# Mutating a nanobody against a Burkholderia Fis family regulator

The target is a Fis family transcriptional regulator from Burkholderia.

Target sequence: MDQVRSLSLKHHLALAALDTGRGDIATIVILSNVLQLSVYLDVSGDLELFRRSEVALDECVARAGQGGPWMLTDDERTALKTLVVAHDRQLATVPTHRYLDALERAQRANTLDFRVPAHSQG

Starting nanobody, numbered sequentially rather than by an antibody scheme: EVQLVESGGGLVQPGRSLTLSCAASGSSSFLNLWGWYRQAPGKQRELVAAIGGFGTKYADSVKGRFTISRDNAKNSIYLQMNSLRPEDTALYYCARTEGVYPDIIYWGQGTQVTVSS

Folding the sequences together gives this model.
């Protein structure tokens, strides 16, 4: 019950930290995980939301890496807010086992535990 | 579609260094996850080093000797291999995800590293 509220709060606090310049790489990690899970749980086919969100995170990290503040532009904030709200809907409607499956997929990907092709050499 | 091309392999003596490179076609993103894997004859393929938006990871056998790095502008990653040992002999593969779609993984064909007297 309160797990959905707790996750939603964590995601919105991460977004707020970037709005106030109080974010860091851990904040980006939280929102990147939201993006990844939202993709796995998506049934809408709204691929533009995911691409805009990916670009927003990329640009934020690039500016911070050049010594800028951990802050979002207005367009980036709009994209990531839309993402977090869309994910809130997923959290409210997706069965727990589907969420846990998506989380496991994310963890496997983050460890680069991929199947590899057989290499043919003499 | 993304193609990955490894280079920099070769035959070297123990204790020497090599730098492997992997260049990907297409666009790049901070969110791409990359890895170097290796497979020695008769062994299973193993992760050597990984890099993504959340940091780096190394196999225990290479910590302190190998360093992974990335250059998003060149859509490339590198593996600096120092203090090479005969047991580092393997075919080295590059892998990268398709943005946030980690089930879509691209693999290179591999570059051979041989460490021998």
């Amino acid at each position: 019950m309160d797990q959905v509220r707790s996750l939603s709060l964590k995601h919105h606090l991460a977004l707020a930290a970037l709005d106030t310049g109080r974010g860091d790489i851990a904040t980006i990690v939280i929102l990147s995980n939201v993006l990844q899970l939202s993709v796995y749980l998506d049934v809408s086919g709204d691929l533009e939301l995911f691409r805009r969100s990916e670009v927003a995170l990329d640009e934020c990290v690039a500016r911070a890496g050049q010594g800028g503040p951990w802050m979002l532009t207005d367009d980036e904030r709009t994209a990531l807010k839309t993402l977090v709200v869309a994910h809130d809907r997923q959290l409210a409607t997706v069965p727990t086992h589907r969420y846990l499956d998506a989380l496991e997929r994310a963890q496997r990907a983050n460890t680069l535990d991929f199947r590899v092709p057989a290499h043919s050499q003499g | 579609e993304v193609q990955l091309v490894e280079s920099g392999g070769g035959l070297v003596q123990p204790g020497r260094s090599l730098t492997l490179s992997c260049a990907a076609s297409g666009s790049s993103s901070f969110l791409n996850l990359w890895g170097w894997y290796r497979q020695a004859p008769g062994k299973q393929r193993e992760l050597v080093a990984a890099i993504g938006g959340f940091g780096t990871k190394y196999a225990d056998s290479v910590k302190g000797r190998f360093t992974i790095s990335r250059d998003n502008a060149k859509n490339s990653i590198y593996l600096q291999m120092n203090s090479l040992r005969p047991e580092d002999t393997a075919l080295y593969y590059c892998a990268r995800t398709e943005g946030v779609y980690p089930d879509i993984i691209y693999w290179g064909q591999g570059t051979q590293v041989t460490v021998s007297s």

All structures and outcomes here are computed predictions, and none has been measured in an experiment.

## 1. Gly55Thr and Val100Leu

The binder's Gly55, in CDR2, has no lasting contact, while Val100, in CDR3, rests against target Leu35 and Val39. Gly55Thr with Val100Leu: predicted binding improves over the starting design, and both mutations are kept.

Leu100 now meets target Phe50 and Glu54, and Thr55 grazes target Asn110 and Leu112. Binder Lys57 gains a hydrogen bond to the target's Thr111 backbone. Leucine's longer reach may help, but neither mutation is tested alone.

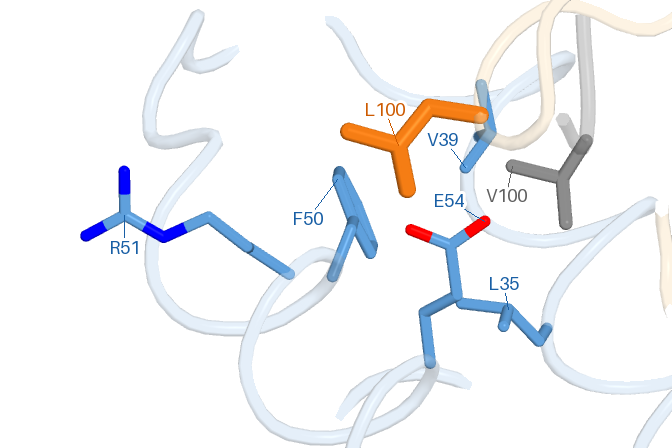
Val100Leu, with the old side chain gray, the new one orange, and target Leu35, Val39, Phe50 and Glu54 blue. These views use one predicted model apiece and draw its polar contacts as dashes; the text counts only contacts that most of the models share.

## 2. Leu33Pro

The binder is changed by Leu33Pro, in CDR1, where leucine contacts target Ala109, Leu112 and Phe114. What follows is a predicted impairment of binding, so leucine stays.

Of those partners, proline retains only Leu112. It also restricts the backbone and lacks an amide hydrogen, which may explain why nearby binder Phe30 and Leu31 lose contacts too.

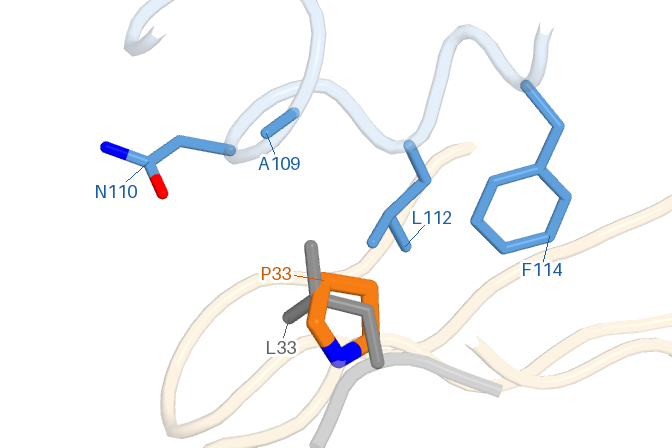
Leu33Pro beside target Ala109, Leu112 and Phe114.

## 3. Phe54Ser

In CDR2, binder Phe54 covers target Ile25, Ile28 and Val29. For the Phe54Ser variant, we expect binding on par with the best design so far, which keeps phenylalanine.

Serine only brushes target Ile25 and Val29, while binder Phe30 picks up Ile25. Either that compensates, or the ring contributes less than its hydrophobic surroundings suggest.

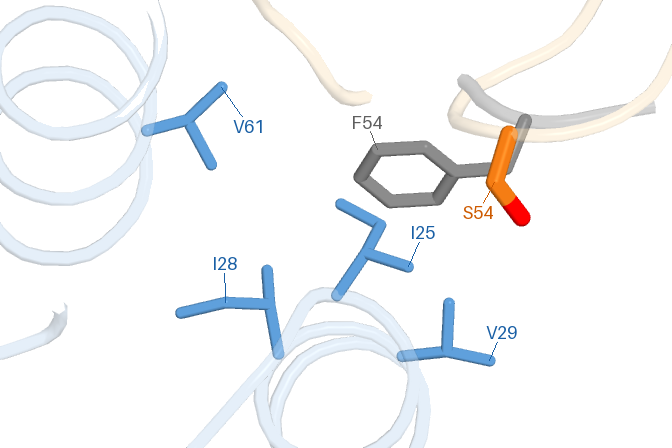
Phe54Ser beside target Ile25, Ile28 and Val29.

## 4. Phe30Leu, Leu33Ile and Leu100Trp

Binder Phe30, in CDR1, lies against target Ile28, Leu57, Asp58 and Val61. Leu33 meets target Ala109, Leu112 and Phe114, and Leu100 meets target Phe50 and Glu54. Modeling suggests that, upon Phe30Leu, Leu33Ile and Leu100Trp, the binder loses much of its affinity, and the variant is dropped.

No reliable binding pose emerges. All three positions remain hydrophobic, so size or shape may be responsible, though we cannot say where.

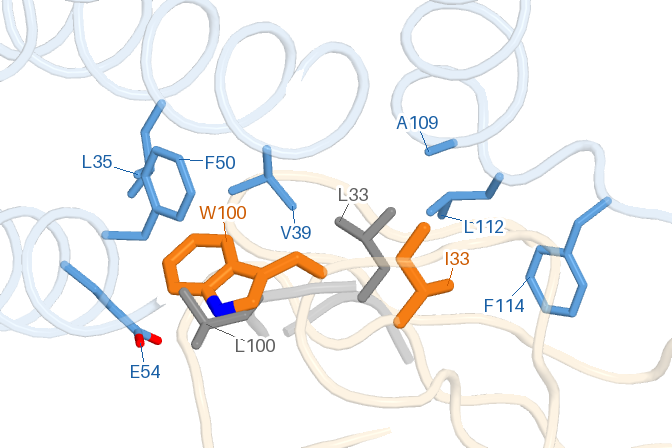
Leu100Trp and Leu33Ile, with target Phe50, Glu54, Ala109, Leu112 and Phe114.

## 5. Asp103Tyr

In CDR3, binder Asp103 forms a salt bridge with target Arg105. Asp103Tyr: predicted binding deteriorates sharply versus the best design so far, and aspartate stays.

The binder can no longer be placed with confidence. Tyrosine removes the negative charge and adds bulk, and either could be harmful.

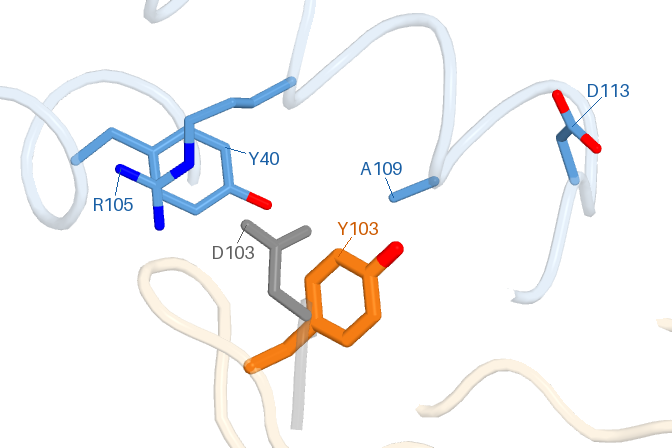
Asp103Tyr laid onto the earlier design's pose, near target Tyr40 and Arg105.

## 6. Gly35Met, Ile51Lys and Leu100Trp

The binder is changed by Gly35Met, Ile51Lys and Leu100Trp, one in each CDR. Gly35 and Ile51 lightly touch target Phe114 and Leu112, respectively, while Leu100 contacts target Phe50 and Glu54. What follows is a severe predicted impairment, and none is kept.

The pose is again uncertain. Trp100 is shared with variant 4, which makes it a suspect, but crowding at 35 or a new charge at 51 could also be the cause.

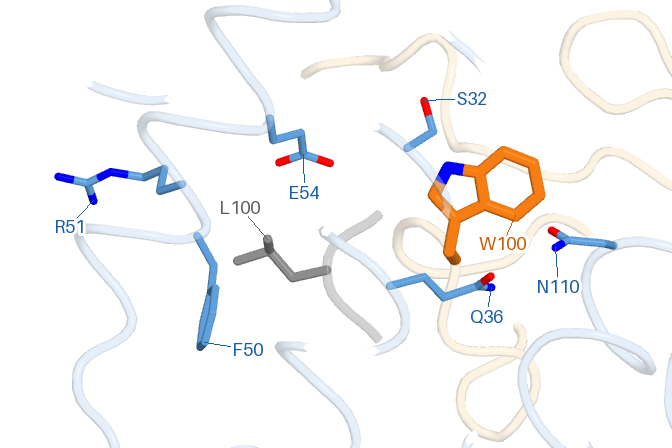
Leu100Trp laid onto the earlier design's pose, near target Gln36, Phe50 and Glu54.

## 7. Asp103Gln

Here binder Asp103, the salt-bridge partner of target Arg105, becomes a neutral amide. For the Asp103Gln variant, we expect far weaker binding than for the best design so far, so aspartate remains.

There is no dependable pose to inspect. Glutamine is polar and smaller than tyrosine, yet it also fares badly, which points to the missing charge as the common cause.

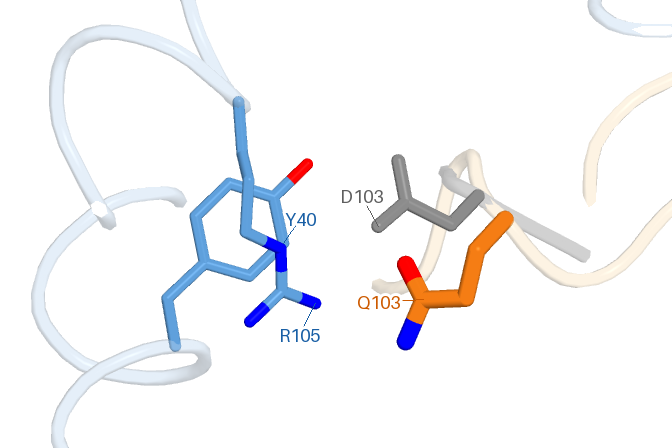
Asp103Gln beside target Tyr40 and Arg105.

## 8. Leu33Asn

Binder Leu33 sits against target Ala109, Leu112 and Phe114. Modeling suggests that, upon Leu33Asn, the binder gains affinity, and this becomes the best design so far.

Asparagine retains target Leu112 and Phe114. Binder Leu100 gains target Arg51, while binder Ser29 loses a hydrogen bond to target Asp58. These contacts do not readily explain the gain, though a polar group of leucine's size may suit the nearby target backbone.

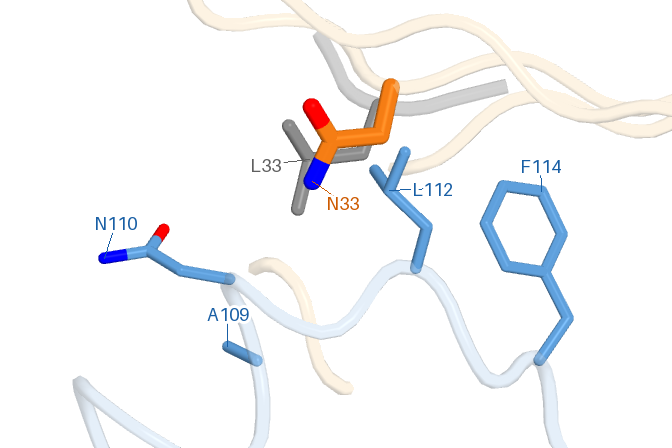
Leu33Asn beside target Ala109, Leu112 and Phe114.

## 9. Ile105Val

In CDR3, binder Ile105 touches Phe114 and Arg115 in a target loop. Ile105Val: predicted binding improves over the best design so far, and valine is carried forward.

One carbon smaller, valine retains only the Phe114 contact. It may fit this loop more comfortably, but the contacts alone do not show why.

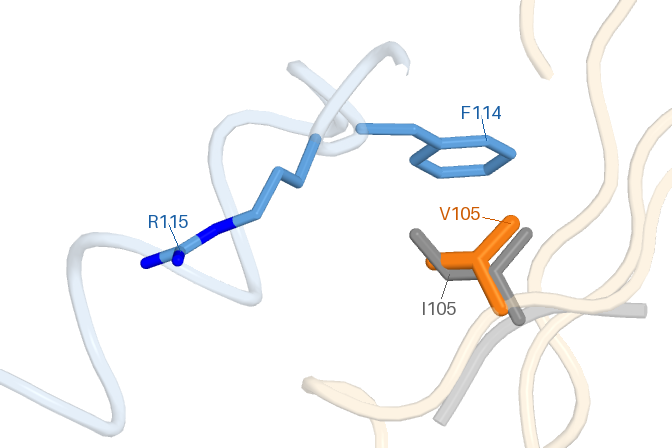
Ile105Val beside target Phe114 and Arg115.

## 10. Asn32Arg, Glu98Asp and Gly99Pro

The binder is changed by Asn32Arg in CDR1 and by Glu98Asp and Gly99Pro in CDR3. Asn32 and Glu98 have no persistent contacts, and Gly99 just reaches target Glu54. What follows is a predicted enhancement of binding, and all three are kept.

Arg32 forms a salt bridge with target Glu54, although Asp98 puts a like charge near that glutamate. The Pro99 backbone hydrogen-bonds to target Gln36 and Tyr40. Binder Asn33 now bonds to the target's Ala109 backbone, and Leu100 leaves target Phe50 and Glu54 to lie on Leu35, Gln36 and Val39. Charge pairing and a stiffer CDR3 plausibly outweigh the repulsion, but their contributions cannot be separated.

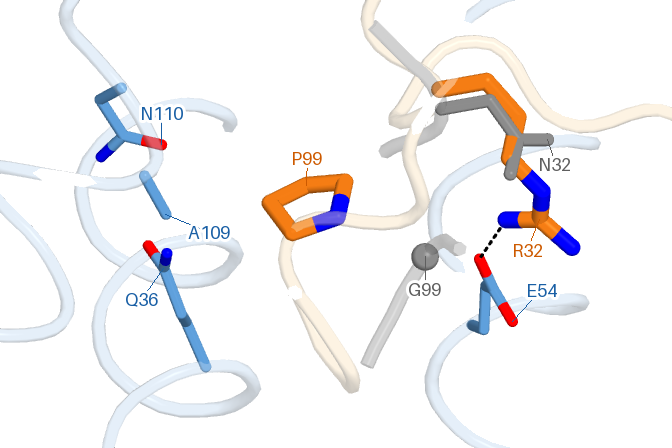
Gly99Pro and Asn32Arg near target Gln36 and Glu54, with the old binder laid onto the new pose.

## 11. Ser29Trp, Leu100Phe and Asp103Ala

Binder Ser29, in CDR1, hydrogen-bonds to target Glu54. Leu100 contacts target Leu35, Gln36 and Val39, and Asp103 pairs with target Arg105. For the Ser29Trp, Leu100Phe and Asp103Ala variant, we expect much weaker binding, and it is discarded.

Trp29 meets target Arg51, Phe100 meets target Val39, Leu47 and Arg105, and Ala103 skims target Arg115. Binder Phe30 loses its hold on target Ile28 and Leu57. The lost salt bridge is a likely contributor, given variants 5 and 7.

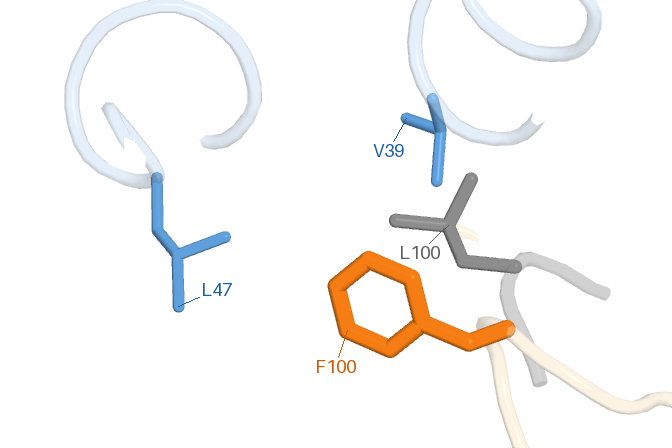
Leu100Phe near target Val39 and Leu47, with the old binder laid onto the new pose.

## 12. Ser28Arg, Ser29Arg and Pro102Tyr

Binder Ser28 grazes target Asp58, Ser29 bonds to target Glu54, and Pro102, in CDR3, nestles against target Tyr40, Arg105 and Ala109. Modeling suggests that, upon Ser28Arg, Ser29Arg and Pro102Tyr, affinity falls steeply, so none is adopted.

Arg28 and Arg29 form salt bridges with target Glu59 and Asp58, respectively, but Tyr102 finds no stable partner, and binder Phe30 and Leu31 lose contacts. New charge pairs apparently cannot make up for the lost packing.

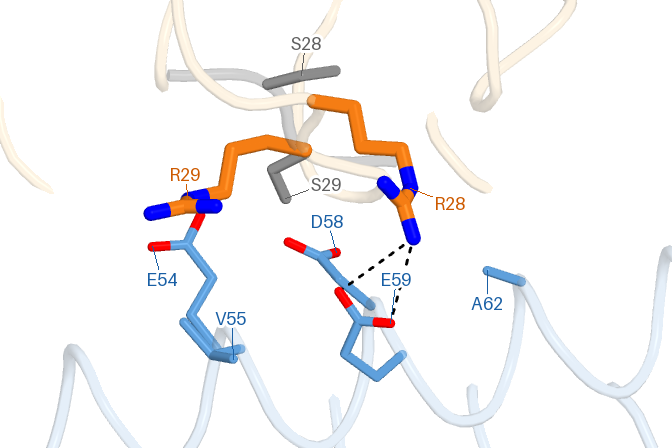
Ser29Arg and Ser28Arg beside target Glu54, Asp58 and Glu59.

## 13. Phe30Ile

Binder Phe30 contacts target Ile28, Leu57, Asp58 and Val61, and its backbone hydrogen-bonds to that aspartate. Phe30Ile: predicted binding holds steady versus the best design so far, and phenylalanine stays.

Isoleucine retains only the Asp58 interactions, while binder Leu31 takes up target Leu57. The ring seems replaceable, perhaps because the backbone bond survives and a neighbor fills in.

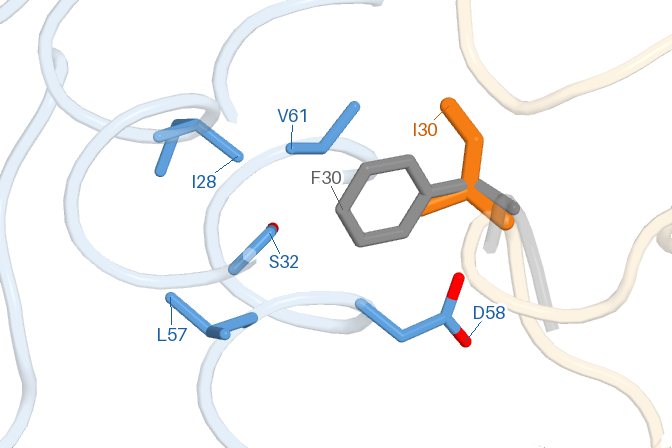
Phe30Ile beside target Ile28, Leu57, Asp58 and Val61.

## 14. Asn33Ala

The binder is changed by Asn33Ala, where asparagine bonds to the target's Ala109 backbone and touches Leu112 and Phe114. What follows is a large predicted impairment, so asparagine is retained.

Alanine reaches only target Phe114, and binder Phe30 loses much of its packing. Since leucine also outperforms proline here, the position probably needs enough side chain to span this target loop, with the amide as an added benefit.

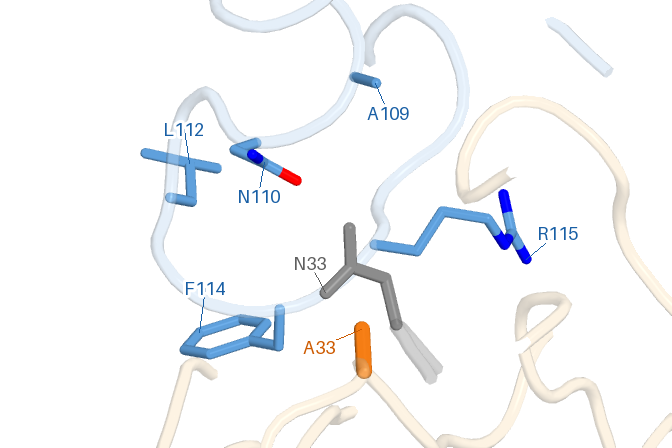
Asn33Ala beside target Ala109, Leu112 and Phe114.

## 15. Phe54Met, Thr55Ile and Leu100Tyr

Binder Phe54 covers target Ile25, Ile28, Val29 and Ser32. Thr55 brushes target Leu112, and Leu100 rests on target Leu35, Gln36 and Val39. For the Phe54Met, Thr55Ile and Leu100Tyr variant, we expect weaker binding, and it is set aside.

Met54 contacts target Ile28 and Val29, Ile55 contacts target Asn110 and Leu112, and Tyr100 reaches target Leu47 and hydrogen-bonds to Asp42. The whole pose shifts, possibly to accommodate tyrosine, and established CDR1 contacts are lost.

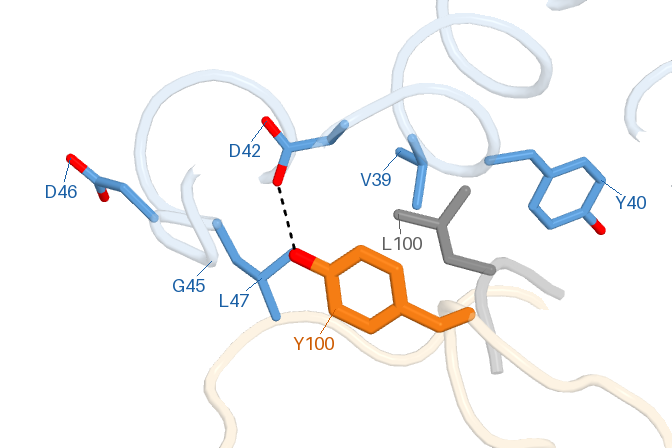
Leu100Tyr near target Val39, Asp42 and Leu47, with the old binder laid onto the new pose.

## 16. Pro99Thr and Tyr101Asn

The backbone of binder Pro99 bonds to target Gln36 and Tyr40, while Tyr101 leans on target Val39. Modeling suggests that, upon Pro99Thr and Tyr101Asn, the binder loses affinity, and neither is kept.

Thr99 touches target Leu35 and hydrogen-bonds to Glu54, but Asn101 has no lasting contact, and binder Leu100 slips off target Leu35 and Gln36. CDR3 appears to rearrange, which either mutation could cause.

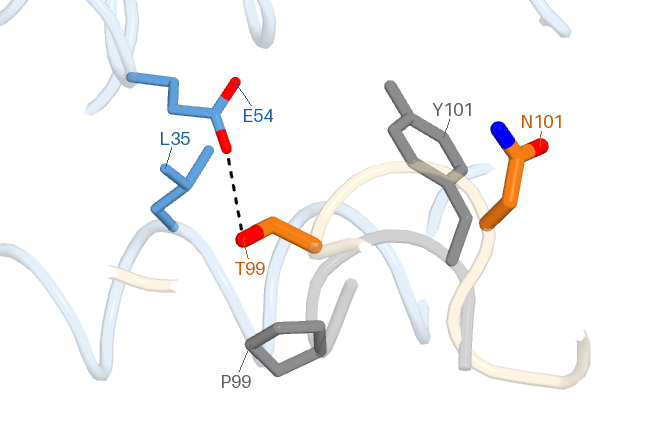
Pro99Thr and Tyr101Asn near target Leu35 and Glu54, with the old binder laid onto the new pose.

## 17. Ser29Asn, Phe54Met and Val105Trp

Binder Ser29 bonds to target Glu54, Phe54 covers the patch around target Ile28, and Val105 touches target Phe114. Ser29Asn with Phe54Met and Val105Trp: predicted binding deteriorates greatly, and the variant is dropped.

Asn29 loses the hydrogen bond, and Met54 retains only target Ile25. Trp105 contacts target Phe114 and Pro117, while the binder's framework Tyr37 loses its grip on Phe114. Tryptophan may crowd this loop, though the other losses could matter as much.

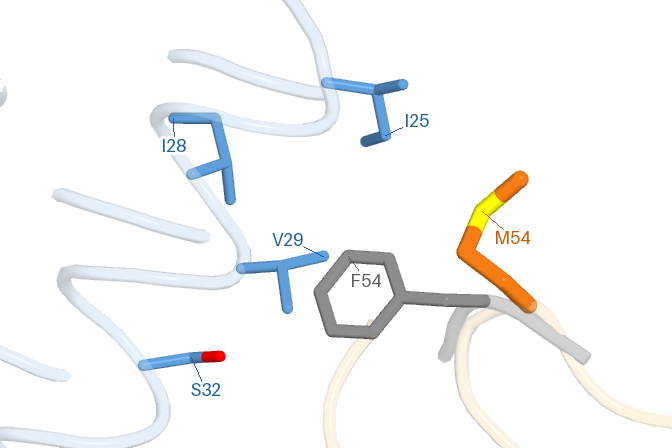
Phe54Met beside target Ile25, Ile28, Val29 and Ser32.

## 18. Tyr101Trp

The binder is changed by Tyr101Trp, where tyrosine rests on target Val39. What follows is a major predicted impairment, so tyrosine stays.

Tryptophan adds contacts with target Tyr40 and Leu47, but binder Asn33 loses its bond to target Ala109, and binder Phe54 loses target Ile28. The larger ring may gain local packing at the expense of the wider fit.

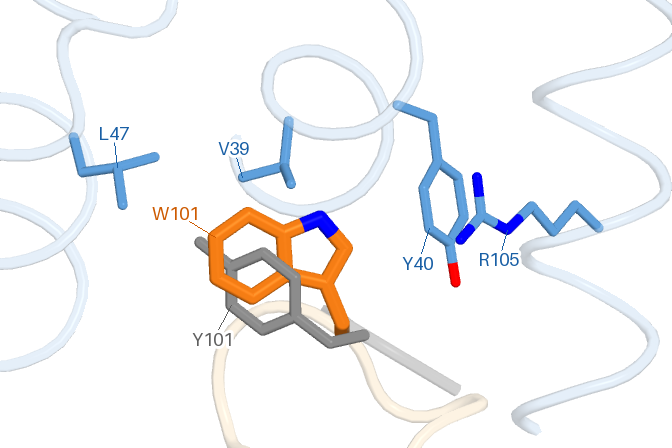
Tyr101Trp beside target Val39, Tyr40 and Leu47.

## What this target wants from a binder

The best design overall is variant 10, carrying Asn32Arg, Leu33Asn, Gly55Thr, Glu98Asp, Gly99Pro, Val100Leu and Ile105Val. It is predicted to bind far better than the start, with a confidently modeled interface.

Final sequence: EVQLVESGGGLVQPGRSLTLSCAASGSSSFLRNWGWYRQAPGKQRELVAAIGGFTTKYADSVKGRFTISRDNAKNSIYLQMNSLRPEDTALYYCARTDPLYPDIVYWGQGTQVTVSS

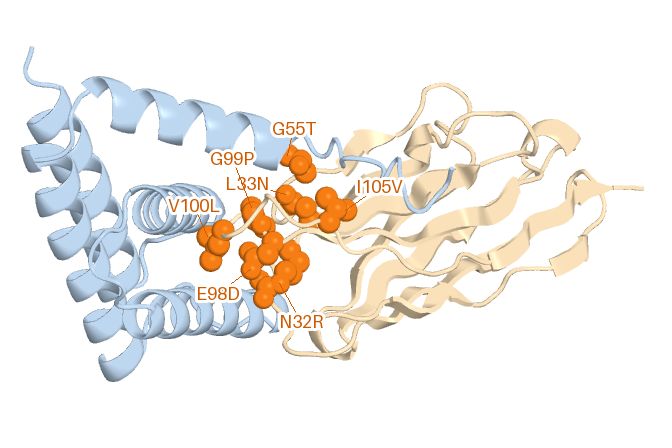
The final complex, with the target pale blue, the binder pale orange, and side chains that differ from the start as orange spheres.

The predictions most clearly favor aspartate at binder position 103, opposite target Arg105, and asparagine at 33, beside target Ala109, Leu112 and Phe114. They also prefer a compact valine at 105 against target Phe114, in a loop further held by binder framework residues Tyr37, Arg45 and Trp107.

Along the target's helices, they favor binder Arg32 paired with target Glu54, and binder Pro99, Leu100, Tyr101 and Pro102 across the surface from target Leu35 to Tyr40, although most of this evidence comes from combined mutations. Binder Phe30 and Phe54 cover the hydrophobic patch around target Ile28, yet individually tolerate isoleucine and serine, respectively.

The predictions argue against neutralizing binder position 103, placing proline or alanine at 33, or putting tryptophan at 101. Aromatic residues at 100, 102 and 105 appear only in losing combinations, so they warrant caution. Added contacts tend not to pay when they displace established ones elsewhere.